Designing a minibinder against a fungal glyoxalase-family domain

The target is a glyoxalase/fosfomycin resistance/dioxygenase domain-containing protein from the leotiomyceta fungi, and the sequence used may be just one domain of it.

Target sequence: MTRMIFVNLCVSDIVAATAFYTAIGAKKNETYSNDTTSCMVFSEAIHVMIMLPDVFKGFKPKEKTIADPKKVSEVLLCLSVDKREDVDSILATAAEHGGRANPTSLPETPNMYGRSFEDLDGHVWELMWMDESVAKEE

The starting binder, a helical protein of 90 residues: QELRRIKLKRPEDRFFAFQFISALIRAVEDYMDGEASKEQIDLFIDMIENMAKHQDAIREDYEEMERAYEEGNFKRLLRLLKDLLRKVSQ

Structure prediction before any mutation:
């Protein structure tokens, strides 16, 4: 069975965040979504759970506080992209939906192209395309 | 009564069910220890309710646990939740 990742992110506005992740290509899984939590699916292996703080508190260790991603960067999330031009189109869509474009600098070579954005709550995502012909030669 | 197995349709369904049921168990335990409010239990019950609406296989279990919660029978609620967790985990 292929491994899966389930990323849990705390968001302040579930409606706005759901719209943001839908716009950048995730599909909402209605079975595991309600008015406080949305299950946003990028692929069969990549699931992003966005949830209000009161829900997130039920999952985190009791003694820890919820990080403010606008002030603290604990994790960077990188999503591969199949087509080079999709990096720019997804970034533009993120910015149009209220995200912050290019909070970090990412390298560009003929065979790799990446950009980054912050979602509405400051979570940092990287978008990376890599030429598969280079990977195959290894 | 014989503990029936619950078969969910997709591999990810078992991970989500496990996660949501476990969170509710923790919320109930924390409430019984005086470290959480009933509002926190309500949040996770709502998540399980929505799962039950989309997964017929767990609807009967949800209804039984909801009744236990409405009656204030938290010991029974915990038992039902732990049973449900076992049923979905195989």

The site on the target includes strands bearing Phe6, Cys39, His47 and Met49, a loop running through Glu30, Thr31, Tyr32 and Ser33, and a helix carrying Val55 and Phe59, followed by Lys60 and Lys62. The binder faces it mainly with its first two helices.

All structures and binding outcomes here are computed predictions, and none comes from an assay. Each variant carries one or more swaps in the binder and is compared with the template, the highest-ranking design up to that point.

What does F16M, in the binder's first helix, do?

Prediction: The variant ranks better and becomes the template. Phe16 lies against target Phe6, Tyr32, Cys39, His47 and Met49. Methionine gives up Cys39 and His47 but keeps the rest, which suggests that a slimmer hydrophobic chain fits more comfortably than a rigid ring.

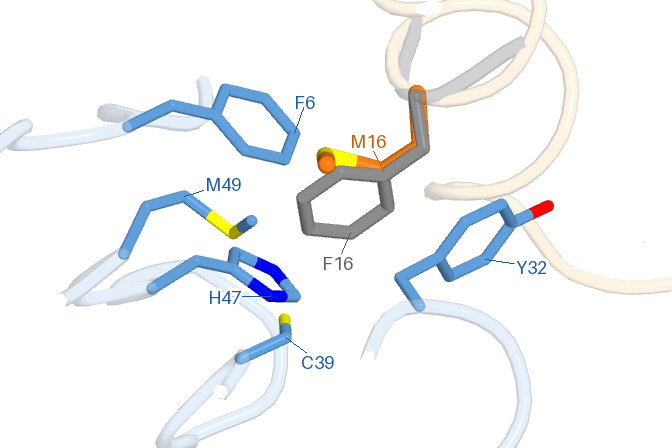
F16M beside target Phe6, Tyr32, Cys39, His47 and Met49, with the old side chain gray, the new one orange and the target's residues blue. In every panel, a dashed line is a polar contact in that particular model; the description keeps to bonds found in a majority of the models.

How does M47Y, in the second helix, fare?

Prediction: It ranks far worse. Met47 touches target Val55, whereas tyrosine meets Tyr32 and Thr37 and hydrogen-bonds to the Tyr32 backbone. Meanwhile binder Phe20 loses target Tyr32, and binder Asn50 loses its bond to the target's Thr31 backbone. The ring may be crowding its neighbours.

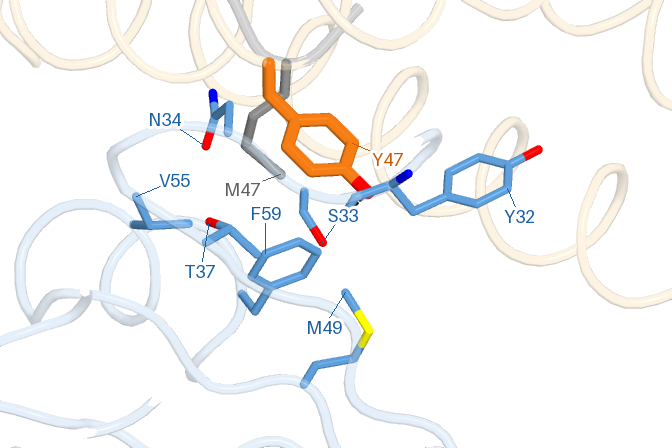
M47Y with target Tyr32, Thr37, Val55 and nearby residues.

What about H54Q, at the end of that helix?

Prediction: This swap is predicted to be damaging. His54 rests against target Glu30 and Thr31, and glutamine retains only Thr31. The flat histidine ring probably covers this loop better.

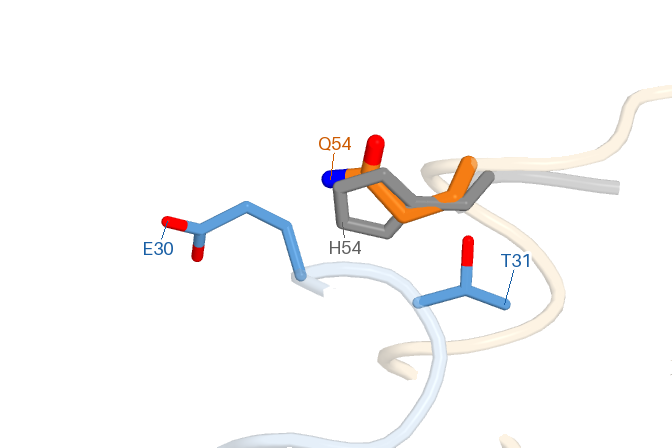
H54Q next to target Glu30 and Thr31.

What happens when E12S and A23F in the first helix join F44Y in the second?

Prediction: The variant ranks worse. Ser12 keeps target Phe6 and hydrogen-bonds to Glu44, but lacks the contact Glu12 makes with target His47. Phe23 touches target Phe59, as alanine does. Tyr44 still lies on target Val55 and Phe59 and bonds to the backbone of Val55 and Gly58. The added hydrogen bonds bring no net benefit, and no single swap can be blamed.

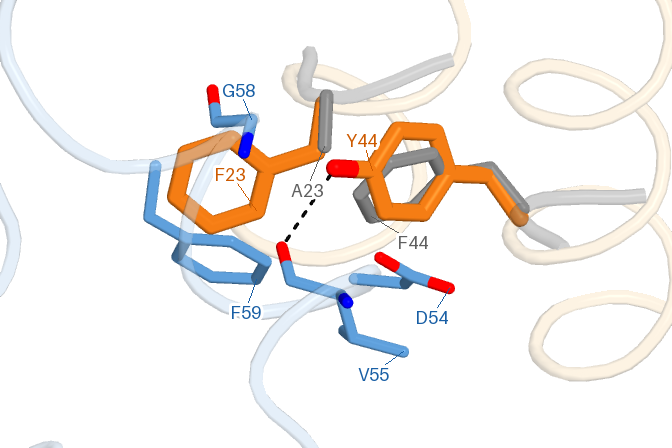
F44Y and A23F near target Val55, Gly58 and Phe59.

How does M16L compare with the template?

Prediction: Leucine is predicted to be advantageous and is carried forward. It touches the same target residues as methionine, Phe6, Tyr32 and Met49, perhaps with less flexibility to lose on binding. Elsewhere, binder Phe20 gains target Phe59, and binder Arg10 gains a hydrogen bond to target Asn29.

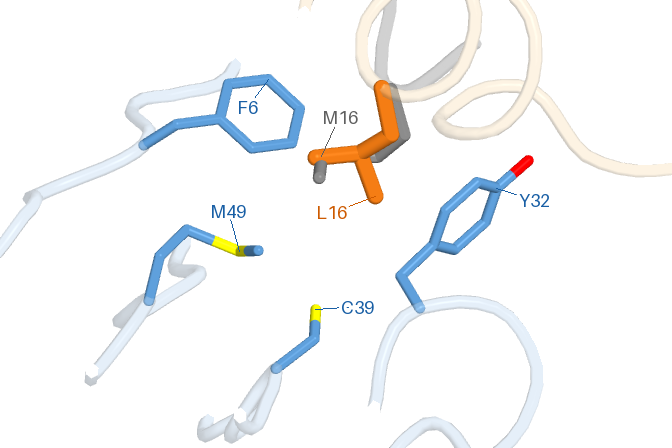
M16L among target Phe6, Tyr32, Cys39 and Met49.

What does L16P do at the same position?

Prediction: Proline ranks worse, so leucine stays. The short ring keeps target Phe6 and Tyr32 but misses Met49, and binder Arg10 and Glu12 lose hydrogen bonds to the target. Proline also lacks the backbone NH a helix relies on, so distortion may add to the poorer fit.

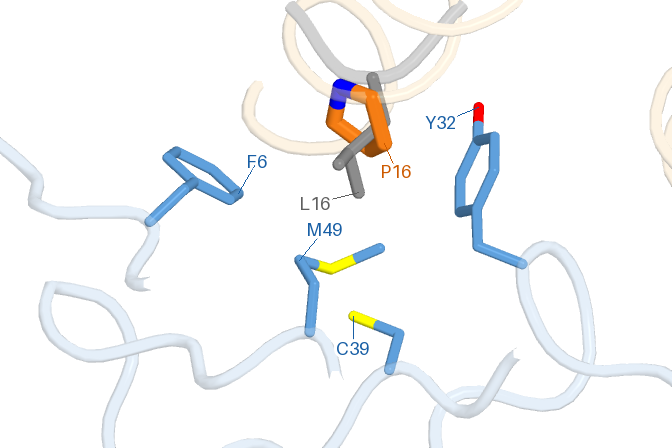
L16P with target Phe6, Tyr32, Cys39 and Met49.

What is the combined effect of R26F in the first helix and F44D and M47A in the second?

Prediction: The variant ranks far worse. Arg26 bonds to the target's Lys60 backbone and lies along Lys62, while Phe26 only grazes Gly58. Asp44 abandons the patch of target Val55, Gly58 and Phe59 that phenylalanine covers. Met47, which in this template spans target Tyr32, Ser33, Asn34 and Thr37, becomes an alanine that just brushes Asn34. Lost hydrophobic packing is a likely cause, though the effects are not separated here.

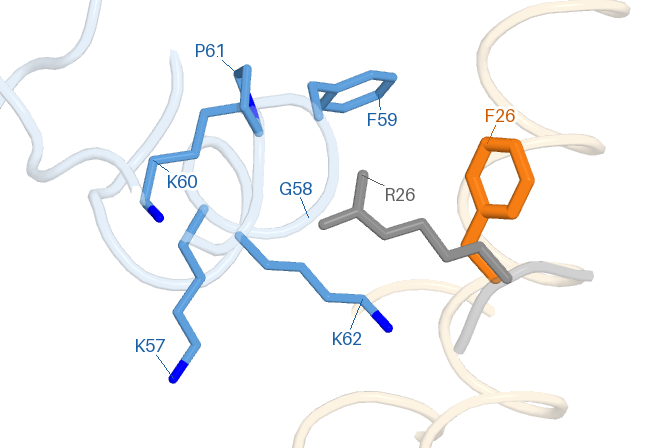
R26F beside the target stretch from Lys57 to Lys62.

How does the first helix respond to F15A?

Prediction: The variant ranks better and is the new template. Phe15 touches target Met4 and Phe6, and alanine keeps only Phe6. The contacts do not explain the gain, although alanine's strong preference for helices could contribute.

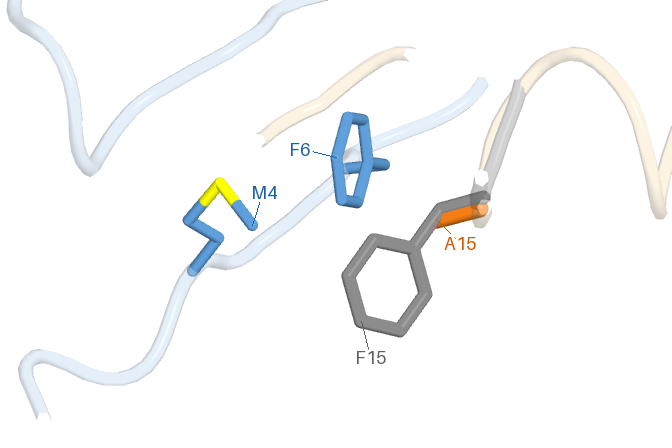
F15A near target Met4 and Phe6.

What comes of F20W, further along that helix?

Prediction: Tryptophan is predicted to be tolerated, with essentially no change in rank, and the template keeps Phe20. Both rings contact target Met49 and Phe59, and the larger one trades Tyr32 for Thr37 and Val55. Either aromatic appears to fill this space adequately.

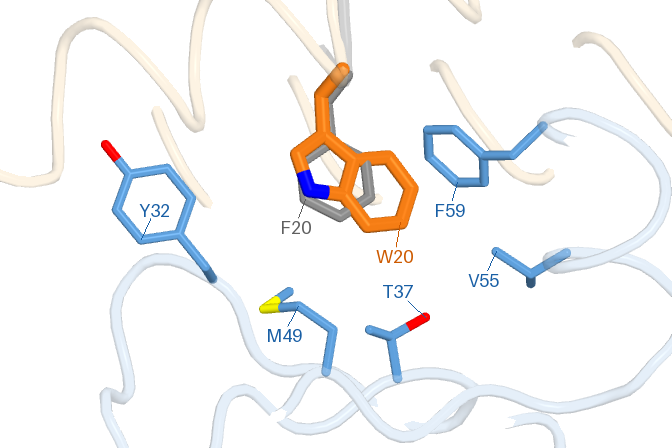
F20W among target Tyr32, Thr37, Met49, Val55 and Phe59.

How do Q19M in the first helix, Q55L in the loop after the second and D56S in the third fare together?

Prediction: The variant ranks better, and all three swaps enter the template. Gln19 skims target Phe59, and methionine skims both Phe59 and Asn8. Leu55 stays against target Thr31 but gives up glutamine's hydrogen bond to Tyr32. Neither residue at binder position 56 engages the target consistently. Less polar side chains may be easier to bury at the interface, but the credit belongs to the set.

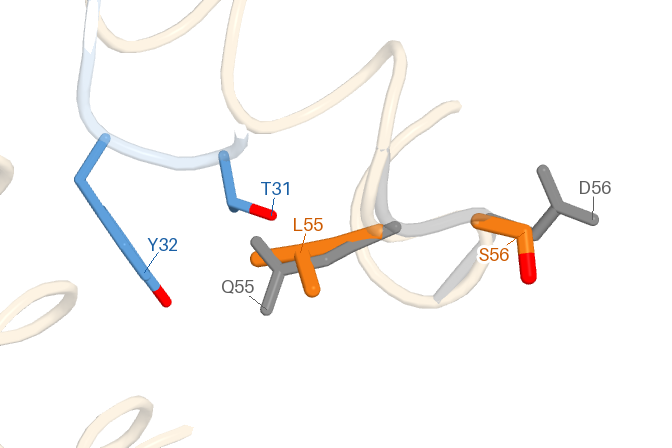
Q55L and D56S with target Thr31 and Tyr32.

What does F20W do on this template?

Prediction: The ranking is again about level, and Phe20 remains. Tryptophan makes the same exchange of target Tyr32 for Thr37 and Val55, so extra bulk still offers no evident advantage.

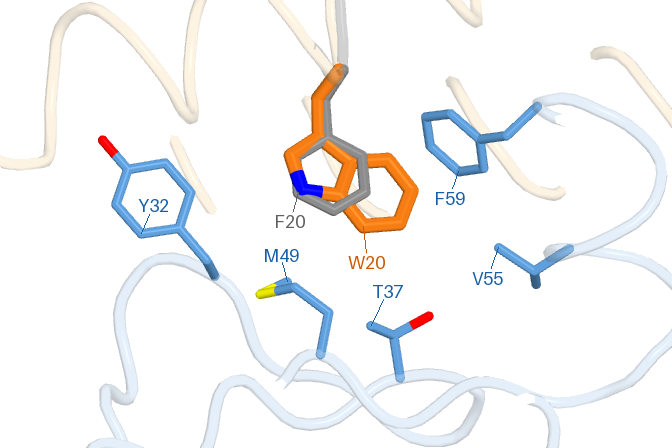
F20W with target Tyr32, Thr37, Met49, Val55 and Phe59.

What about A23K, also in the first helix?

Prediction: Lysine is predicted to be damaging. Like alanine, it touches target Phe59, so the contacts alone do not explain the drop. A long, charged chain may be awkward beside that hydrophobic ring.

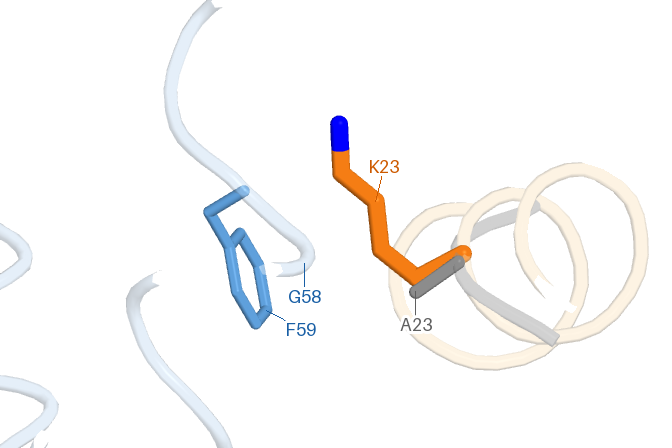
A23K beside target Gly58 and Phe59.

How does R26N, one turn further on, fare?

Prediction: The variant ranks about the same, and the template keeps arginine. Asparagine loses both the bond to the target's Lys60 backbone and the contact with Lys62, so these seem to contribute little. That hints that the earlier drop with R26F owes more to its companion swaps, although phenylalanine is never tried alone there.

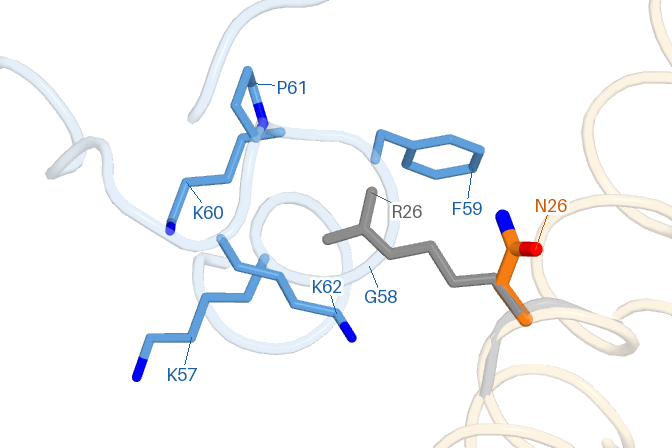
R26N near target Lys60, Pro61 and Lys62.

What is the effect of F20T?

Prediction: It ranks far worse. Phe20 bridges target Tyr32, Met49 and Phe59, whereas threonine makes no lasting contact with the target. Binder Met47 also slips off target Tyr32 and Ser33. Since tryptophan is tolerated, the likely need is a large hydrophobic side chain, without which a gap opens in the interface.

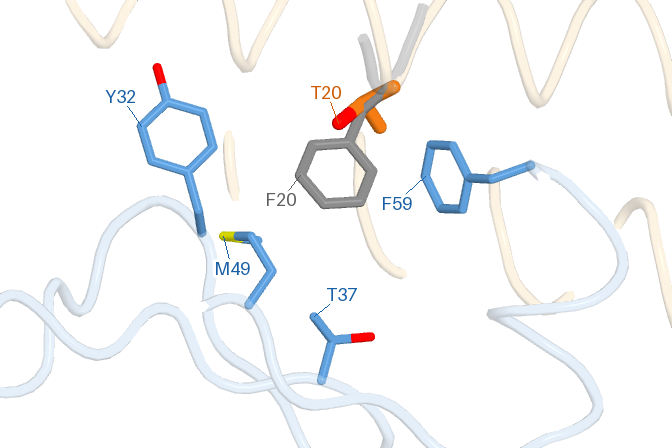
F20T with target Tyr32, Thr37, Met49 and Phe59.

What happens with Q1S at the N-terminus, I58L in the third helix and K87E in the fourth?

Prediction: The set is predicted to be neutral and is not carried forward. None of these positions holds a contact with the target, before or after. Binder Arg10 and Glu12 lose their hydrogen bonds to target Thr31 and Asn29, which suggests that those bonds are dispensable.

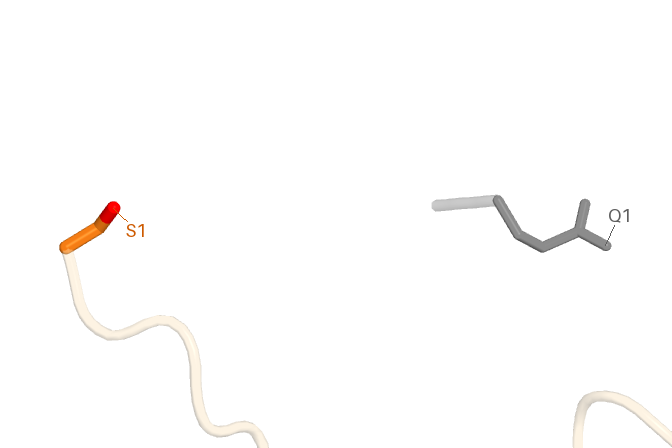
Q1S, with the old binder laid onto the new pose and no target residue close enough to be drawn.

How does M47A fare on its own?

Prediction: Alanine ranks worse. Methionine stretches across target Tyr32, Ser33, Asn34 and Thr37, while alanine makes only a glancing contact with Asn34. Taken with the tyrosine result, this suggests that the position needs length and flexibility without a bulky ring.

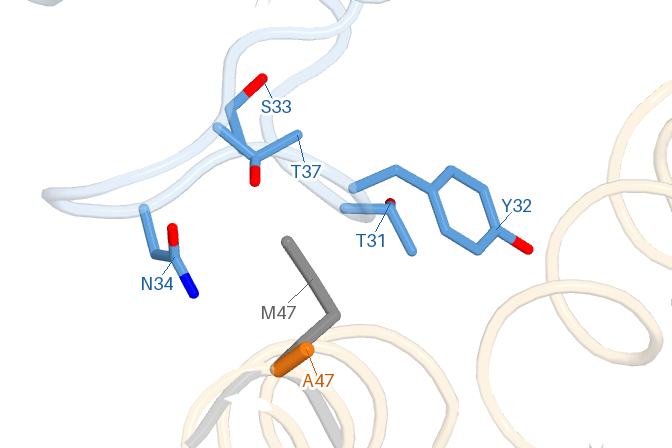
M47A against target Tyr32, Ser33, Asn34 and Thr37.

The best design overall is the template carrying F15A, F16L, Q19M, Q55L and D56S. It ranks far better than the start, and its interface is predicted with confidence.

Final sequence: QELRRIKLKRPEDRALAFMFISALIRAVEDYMDGEASKEQIDLFIDMIENMAKHLSAIREDYEEMERAYEEGNFKRLLRLLKDLLRKVSQ

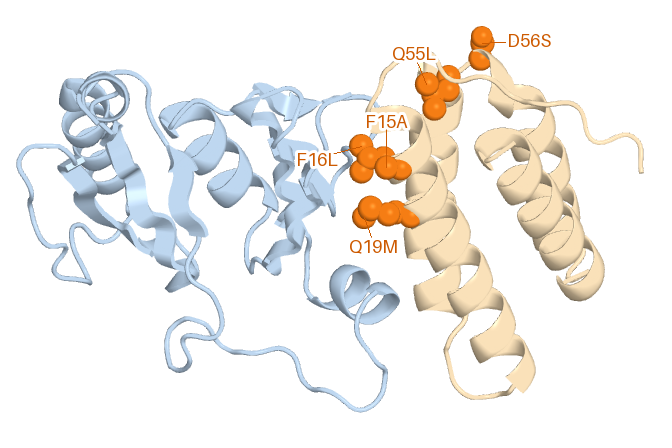
The whole final complex, with the target pale blue, the binder pale orange and the side chains that differ from the start as orange spheres.

For this target, the predictions favor well-fitted hydrophobic side chains around its Phe6, Tyr32, Met49 and Phe59. In the binder, that means a large aromatic at position 20, leucine ahead of methionine or phenylalanine at 16, and methionine at 47 along the target's Tyr32 loop. They also favor alanine at 15 and 23, histidine at 54, and Met19, Leu55 and Ser56 as a group.

The final model also keeps binder Phe44 on the target's helix, hydrogen bonds from binder Asp13 and Asn50 to the target's Tyr32 loop, and salt bridges from binder Asp30 and Glu35 to target Lys62, though none of these is tested in isolation. Binder Arg26 appears replaceable. The predictions argue against proline at 16, a small polar residue at 20, lysine at 23, glutamine at 54, and either tyrosine or alanine at 47. Across these variants, a side chain's fit is a better guide to predicted binding than an added hydrogen bond.